# Changing a nanobody against a diatom TPR domain

The target was an IFT80/172/WDR35 TPR domain-containing protein from Leptocylindrus danicus, possibly a single domain of it: MLYKKCDPEQAISILLQAKPPLIYRAIKVNIRLHRWEKALELAVKSAKSAKESFICVVLWYRQKFLDAQMKTIAEDDSRNFRTYFEKFPSIDEQHVRLLRENARVQENR

The starting binder was a 122-residue nanobody: QVQLQESGGGLVQAGGSLRLSCAASGNTFNINAMGWYRQAPGKEREFVASIYKDGNADYADSVKGRFTISRDNAKNTVYLQMNSLKPEDTAVYYCAVLARRGGSMFYKDRYWGQGTQVTVSS

Predicted starting complex, target first:
Amino acid sequence: MLYKKCDPEQAISILLQAKPPLIYRAIKVNIRLHRWEKALELAVKSAKSAKESFICVVLWYRQKFLDAQMKTIAEDDSRNFRTYFEKFPSIDEQHVRLLRENARVQENR
Amino acid sequence: QVQLQESGGGLVQAGGSLRLSCAASGNTFNINAMGWYRQAPGKEREFVASIYKDGNADYADSVKGRFTISRDNAKNTVYLQMNSLKPEDTAVYYCAVLARRGGSMFYKDRYWGQGTQVTVSS
């Protein structure tokens, strides 16, 4: 009956040790906690063979968060994200929705 | 360039209400967020509330449940309904808009109004 939440690091470790690893879910834990650098780090490490779909998801969620706070990029000192703005100059919301849904289906099996 | 015109400030007793308005004009096509900041004497300007063009709103913890933000997209106008006002709400309230630079989702400019004084007396 009683379910206790794991701390974030334990939850992420459990997800990454799954077979196969639940990488998208681990990224989403960091997104929900607004831990943008850690979310990006996982997305970058998982972006083998130049498929960078999880990077786009992290960028999109972070930008929505900044917009909700009315913040410009100049008020955010996260330089690691700026290197991806020119690589992904325009992120299509519809494409991100498809990436999210595909990841959820693959990891919910 | 975006120009902002605030109205609705004034003096009100604690527990009272005020409604602020801010109309945006100029190059308004790329406005995606509108909102309010406030600055009390001797303090830094702080976020109060914002509203995205789809109607999704966000609030500072100090005003949740008392303030309501809304917008009329056809008029490019944002409103702040302030209820249950406290002396701590006394500040100059600044309208702000966030507009995309050249359609980029990353590079945006924030434009400020000139501010309207809200004074809440005990």

Residues are numbered sequentially along each chain, not by an antibody scheme. Every structure and binding outcome here was computed, and none was measured.

The site comprised a helical stretch of the target from Leu59 to Gln69, the loop at Met70, and a neighbouring patch including Ile73, Phe85, Pro89 and Ile91. The binder's CDR2 and framework met the region around Ala68, while CDR3 covered the patch and paired with the acidic Asp67 and Glu75.

## Trial 1: S50H, S104G, Y107P, D109V

Provided S50H, S104G, Y107P and D109V were present, the binder's predicted hold loosened sharply. No reliable pose emerged, so any explanation rests on the old contacts. The binder's Ser50 had hydrogen-bonded to the backbone of target Ala68, and its Tyr107 had rested on Ile73 and Phe85. Histidine may have been too bulky, and proline may have distorted CDR3.

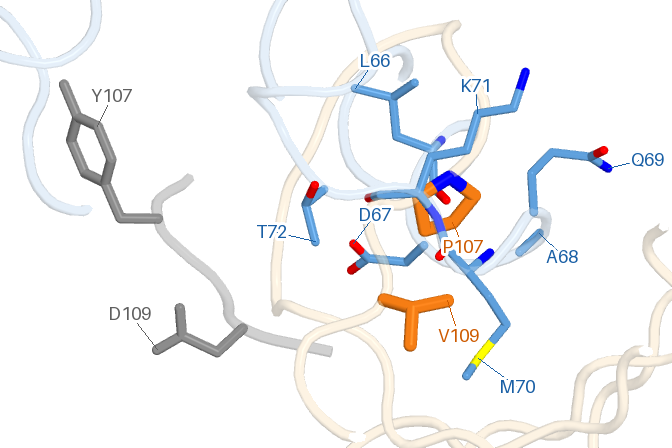
Y107P and D109V are overlaid on the earlier pose near target Met70 and Thr72, with old side chains gray, new ones orange and target residues blue. In every panel, a dashed line is a polar contact in that particular model; some don't hold up in repeat predictions, and the text doesn't count them.

## Trial 2: G35I, L98D

Under G35I and L98D, the modelled interface became much weaker, with no dependable pose. The binder's Leu98 had lain against target Asp67 and Met70, so aspartate probably brought negative charge beside both an acid and a greasy side chain. Isoleucine also added bulk where Gly35 had just reached Met70.

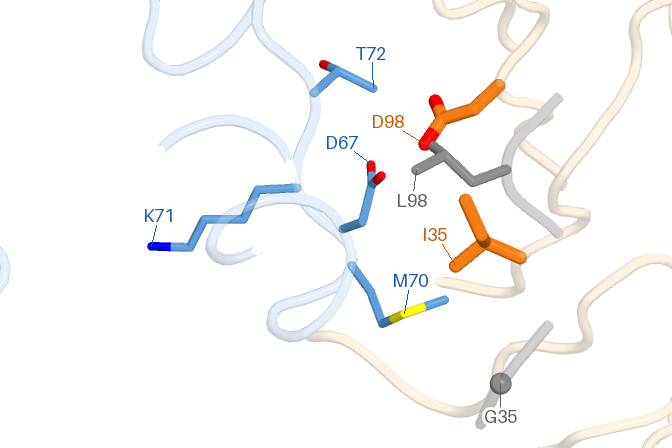
L98D and G35I are shown with target Asp67 and Met70.

## Trial 3: D58S, Y107F, K108Y

Carrying D58S, Y107F and K108Y, the binder formed a far weaker predicted interaction than the best design so far, and its placement was uncertain. Tyrosine could not reproduce the salt bridge from binder Lys108 to target Asp67. That is a plausible cause, though the other changes may have contributed.

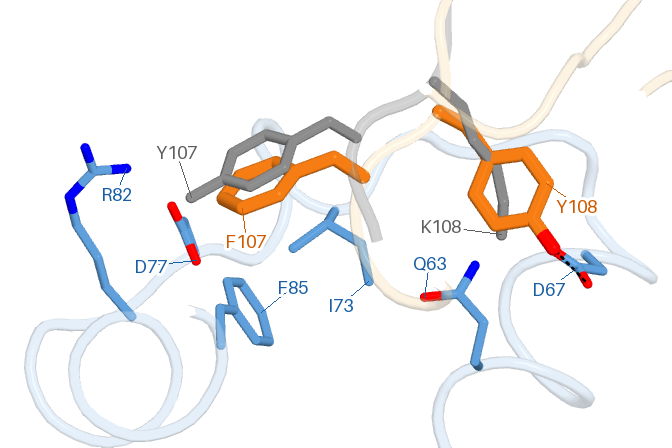
Y107F and K108Y are shown with target Asp67, Ile73 and Phe85.

## Trial 4: S104G, F106G, D109E

With S104G, F106G and D109E introduced, predicted affinity fell, and the pose was unresolved. The binder's Ser104 and Asp109 had only grazed the target, whereas Phe106 had touched Leu59, Gln63, Phe85, Pro89 and Ile91. Removing that ring probably left a hydrophobic surface uncovered.

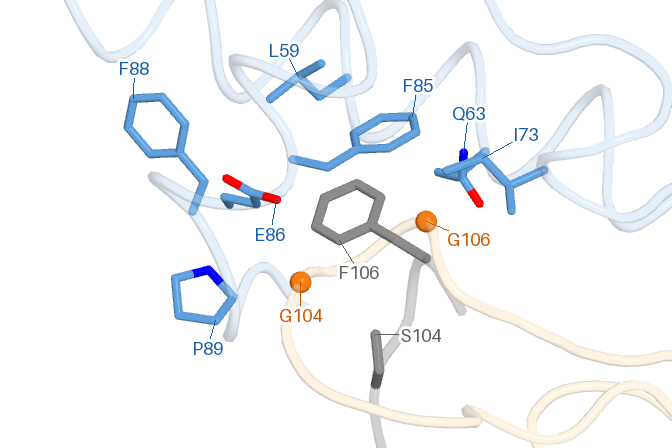
F106G and S104G are shown with target Leu59, Phe85 and Pro89.

## Trial 5: S50A, Y52F, L98F, D109Q

Provided it had S50A, Y52F, L98F and D109Q, the binder was expected to hold far more loosely. Alanine lacked the hydroxyl that Ser50 could offer target Ala68, and phenylalanine at 98 may have crowded Asp67 and Met70. Without a trustworthy pose, both remain guesses.

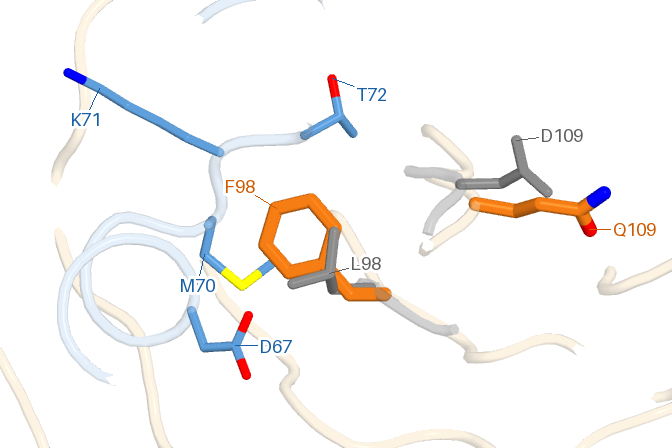
L98F and D109Q are overlaid on the earlier pose near target Asp67, Met70 and Thr72.

## Trial 6: D58S, S104Y, Y107H

Under D58S, S104Y and Y107H, the computed interface weakened, again without a clear pose. Histidine is smaller and more polar than the binder's Tyr107, and may have covered target Ile73 and Phe85 less well. Position 104 also gained a large ring near Pro89.

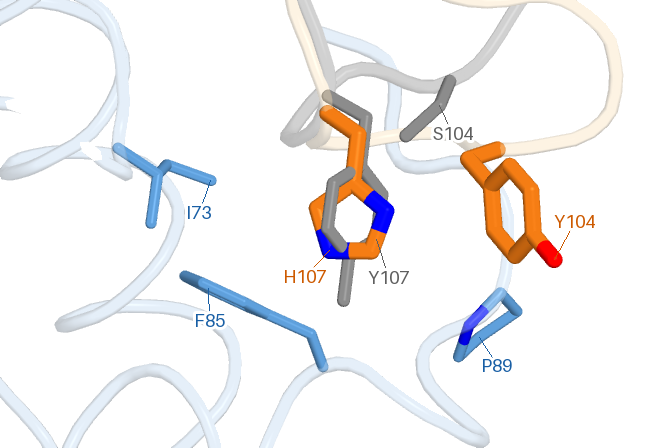
Y107H and S104Y are shown with target Ile73, Phe85 and Pro89.

## Trial 7: F106Y, R110K

Carrying F106Y and R110K, the binder was predicted to interact more strongly, and both changes were kept. Its Tyr106 gave up target Leu59 and Ile91, but retained Gln63, Phe85 and Pro89, met Phe88 and hydrogen-bonded to that residue's backbone. Tyrosine suits a spot where hydrophobic surface borders an available backbone group. Binder Lys110 preserved arginine's bonds to Glu75 and the Met70 backbone, and added contact with Thr72.

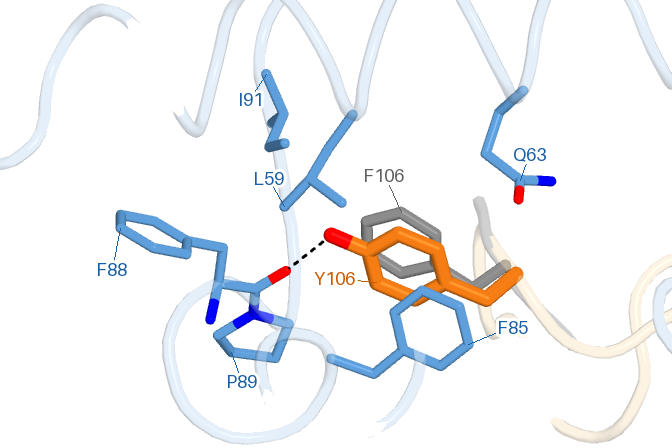
F106Y is shown with target Phe85, Phe88 and Pro89.

## Trial 8: Y52W, D58F, M105F, K108R

With Y52W, D58F, M105F and K108R introduced, predicted affinity rose, and all four were carried forward. The binder's Trp52 stayed on target Asp67, while Phe58 traded a hydrogen bond with Gln69 for packing against Ala68. Phe105 kept Gln63 and Ile91 and reached Trp60, losing methionine's Ser90 contact and backbone hydrogen bond to Gln63. Arg108 maintained the Asp67 salt bridge. Broader aromatic packing may have outweighed the lost hydrogen bonds, which included one from binder Asn32 to Asp67.

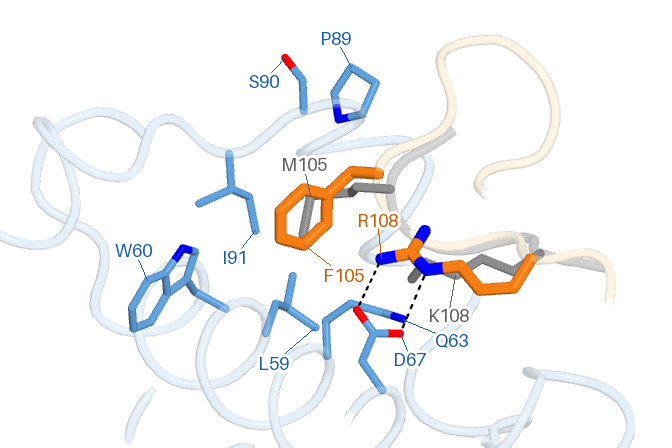
M105F and K108R are shown with target Trp60, Gln63, Asp67 and Ile91.

## Trial 9: N32I, D54S, V97L

Provided N32I, D54S and V97L were present, the modelled hold tightened, making this the best design so far. The binder's Ile32 settled against target Asp67, which asparagine had only brushed. Ser54 made no lasting contact, and Leu97 remained marginal at Met70. Elsewhere, binder Ala33 met Met70 and Trp52 spread onto Lys64 and Ala68, although three other packing contacts disappeared. The gain may reflect a closer fit along the helix.

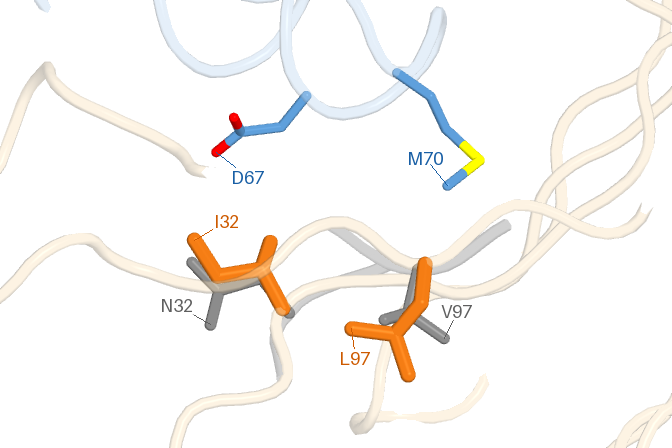
N32I and V97L are shown with target Asp67 and Met70.

## Trial 10: L98I, Y106F

Under L98I and Y106F, the predicted interface became weaker, despite some new contacts elsewhere. The binder's Ile98 kept both of leucine's partners. Phe106 returned to target Leu59 and Ile91 but left Phe88 and Pro89, losing the hydrogen bond to Phe88 and one from its own backbone to Gln63. Together with trial 7, this suggested that tyrosine's hydroxyl mattered, though neither trial isolated it.

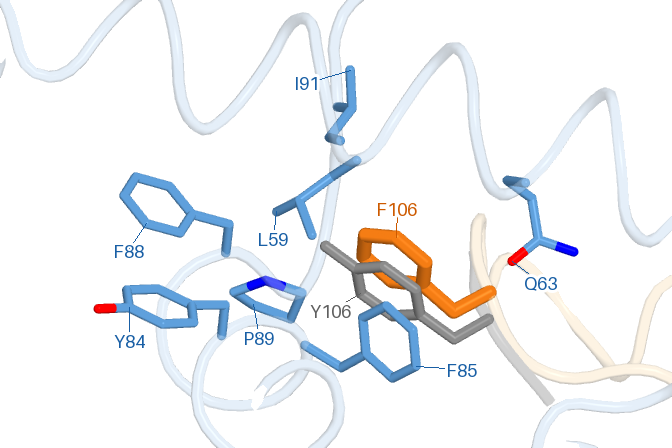
Y106F is shown with target Leu59, Phe85, Phe88 and Ile91.

## Trial 11: A33D, F105P, Y107R

Carrying A33D, F105P and Y107R, the binder formed a much weaker modelled interaction. Its Pro105 touched only target Ser90, abandoning Trp60, Gln63 and Ile91. Arg107 found no stable partner in place of Ile73 and Phe85, and Asp33 put a charge against Met70. All three changes plausibly suited these largely nonpolar surfaces poorly.

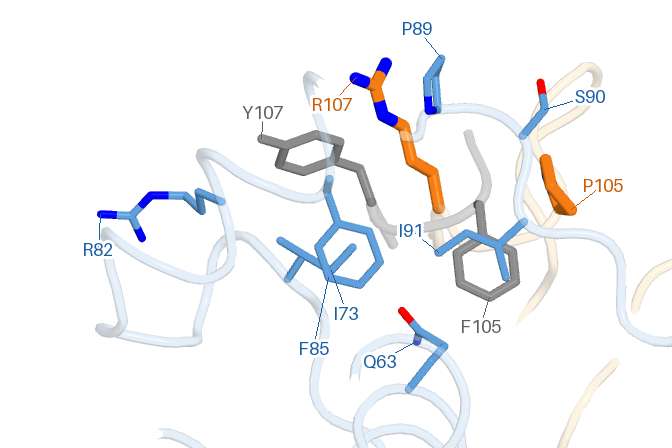
F105P and Y107R are shown with target Ile73, Phe85, Ser90 and Ile91.

## Trial 12: A33L, F105N

With A33L and F105N introduced, computed affinity fell. The binder's Asn105 hydrogen-bonded to the backbone of target Pro89, apparently a poor exchange for the ring's packing on Trp60, Gln63 and Ile91. The larger Leu33 touched Asp67 instead of Met70, while neighbouring Ile32 lost its Asp67 contact.

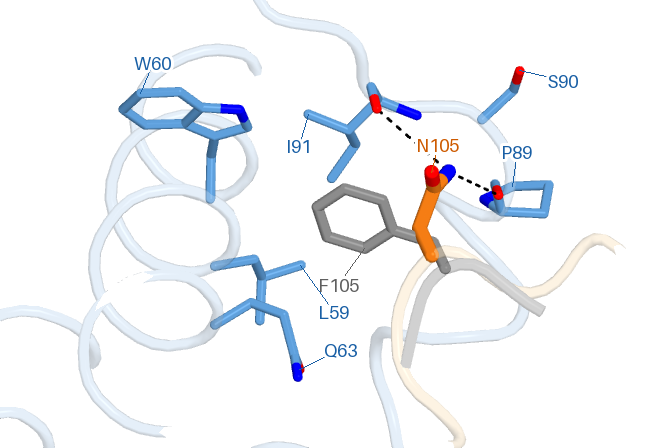
F105N is shown with target Trp60, Pro89 and Ile91.

## Trial 13: W52P, Y106G

Provided it had W52P and Y106G, the binder's predicted grip loosened greatly. Its Pro52 lost tryptophan's contacts with target Lys64, Asp67 and Ala68, and Gly106 only skimmed Gln63 and Phe85. A few new contacts from binder Phe58 and Phe105 seemingly could not replace two large rings.

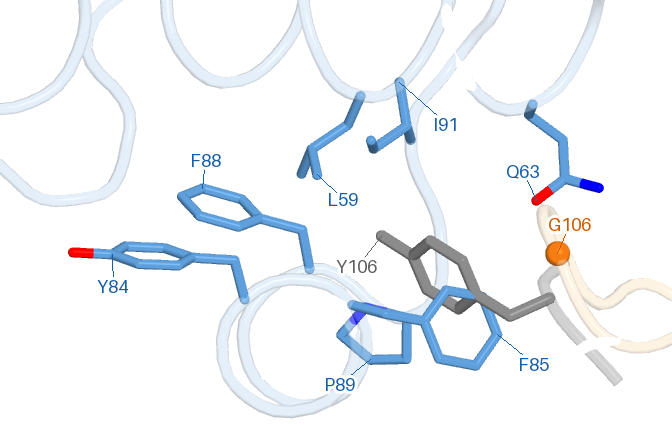
Y106G is shown with target Gln63, Phe85 and Phe88.

## Trial 14: I32K, F58W, Y106L, R108D

Under I32K, F58W, Y106L and R108D, the modelled interface became far weaker. The binder's Asp108 placed a negative charge beside target Asp67, probably turning attraction into repulsion. Leu106 touched Ile73 and Pro89 but lost both of Tyr106's hydrogen bonds. Lys32 lost contact with Asp67 despite its opposite charge, while Trp58 stayed on Ala68.

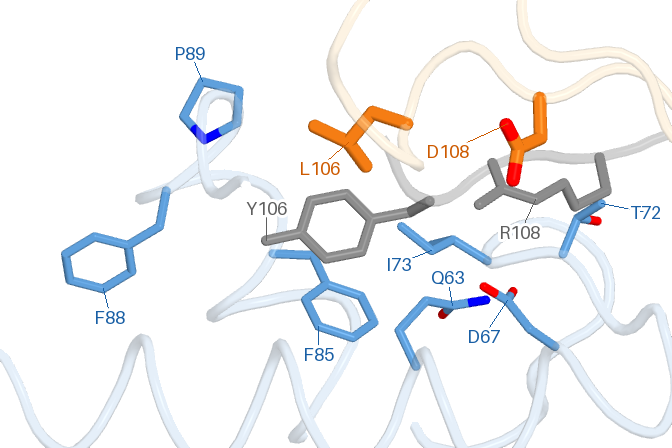
Y106L and R108D are shown with target Asp67, Ile73 and Pro89.

## Trial 15: L98V, Y107K

Carrying L98V and Y107K, the binder was predicted to interact more weakly than the best design so far. Its shorter Val98 reached target Met70 but no longer Asp67, and Lys107 left Ile73 and Phe85. Binder Tyr106 also lost both hydrogen bonds, suggesting that Tyr107 or Leu98 had helped position it.

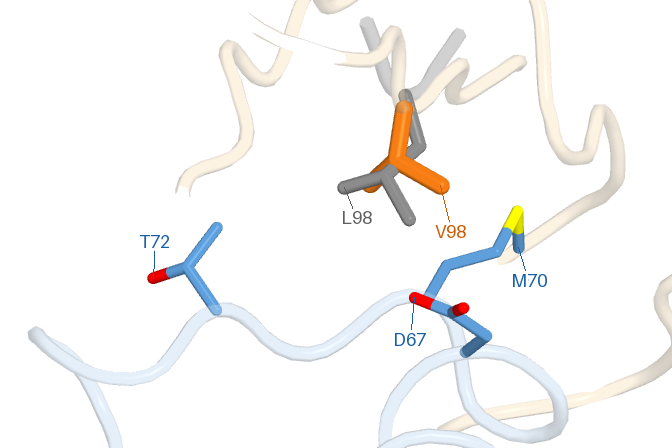
L98V is shown with target Asp67 and Met70.

## Trial 16: F105I, Y106F, R108Y, K110R

With F105I, Y106F, R108Y and K110R introduced, predicted affinity fell steeply, and no convincing pose remained. The binder had given up its ring at 105, its hydroxyl at 106 and the charge that paired 108 with target Asp67. Their separate costs could not be distinguished.

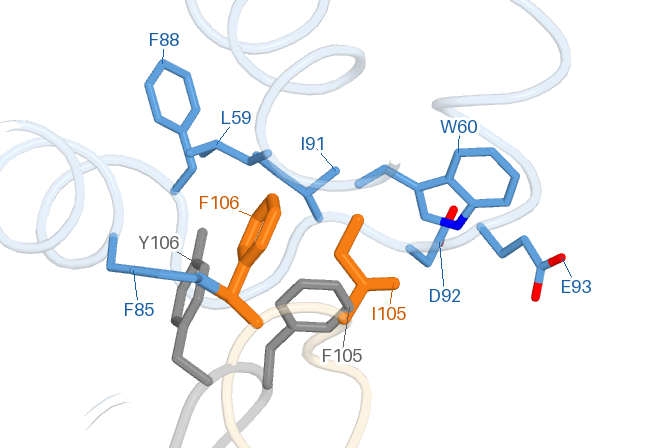
Y106F and F105I are shown with target Trp60, Phe85, Phe88 and Ile91.

## What this target wants from a binder

The best design came from trial 9 and combined N32I, Y52W, D54S, D58F, V97L, M105F, F106Y, K108R and R110K. It was predicted to bind far better than the start, with a confidently modelled interface.

Its sequence was: QVQLQESGGGLVQAGGSLRLSCAASGNTFNIIAMGWYRQAPGKEREFVASIWKSGNAFYADSVKGRFTISRDNAKNTVYLQMNSLKPEDTAVYYCALLARRGGSFYYRDKYWGQGTQVTVSS

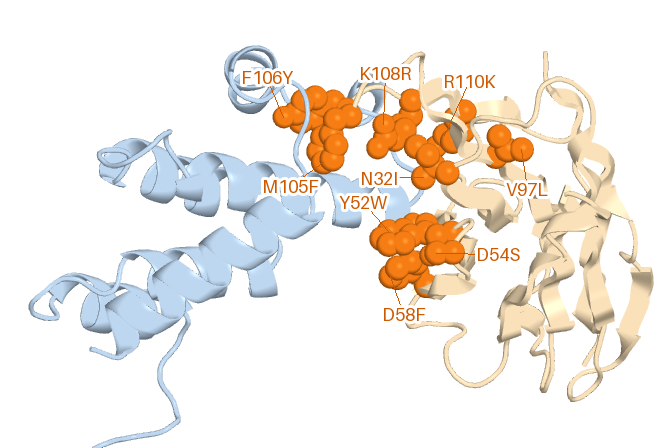
The final complex shows the target in pale blue, the binder in pale orange and the side chains changed from the start as orange spheres.

Because changes always came in groups, individual preferences are inferences. The predictions favored three consecutive aromatics in the binder's CDR3: Phe105 against target Trp60 and Ile91, Tyr106 against Phe85 and Pro89 with a hydrogen bond to the Phe88 backbone, and Tyr107 against Ile73 and Phe85. They also favored positive charges at 108 and 110, facing Asp67 and Glu75.

Along the target's helix and Met70 loop, the favored binder packed with Ile32, Trp52, Phe58 and Leu98, kept Ala33 and Ser50 small, and hydrogen-bonded to the target backbone through Tyr37 and Ser50. The predictions argued against acids near Asp67 or Met70, replacing Leu98 or Tyr107, and exchanging the interface rings for glycine, proline or polar side chains.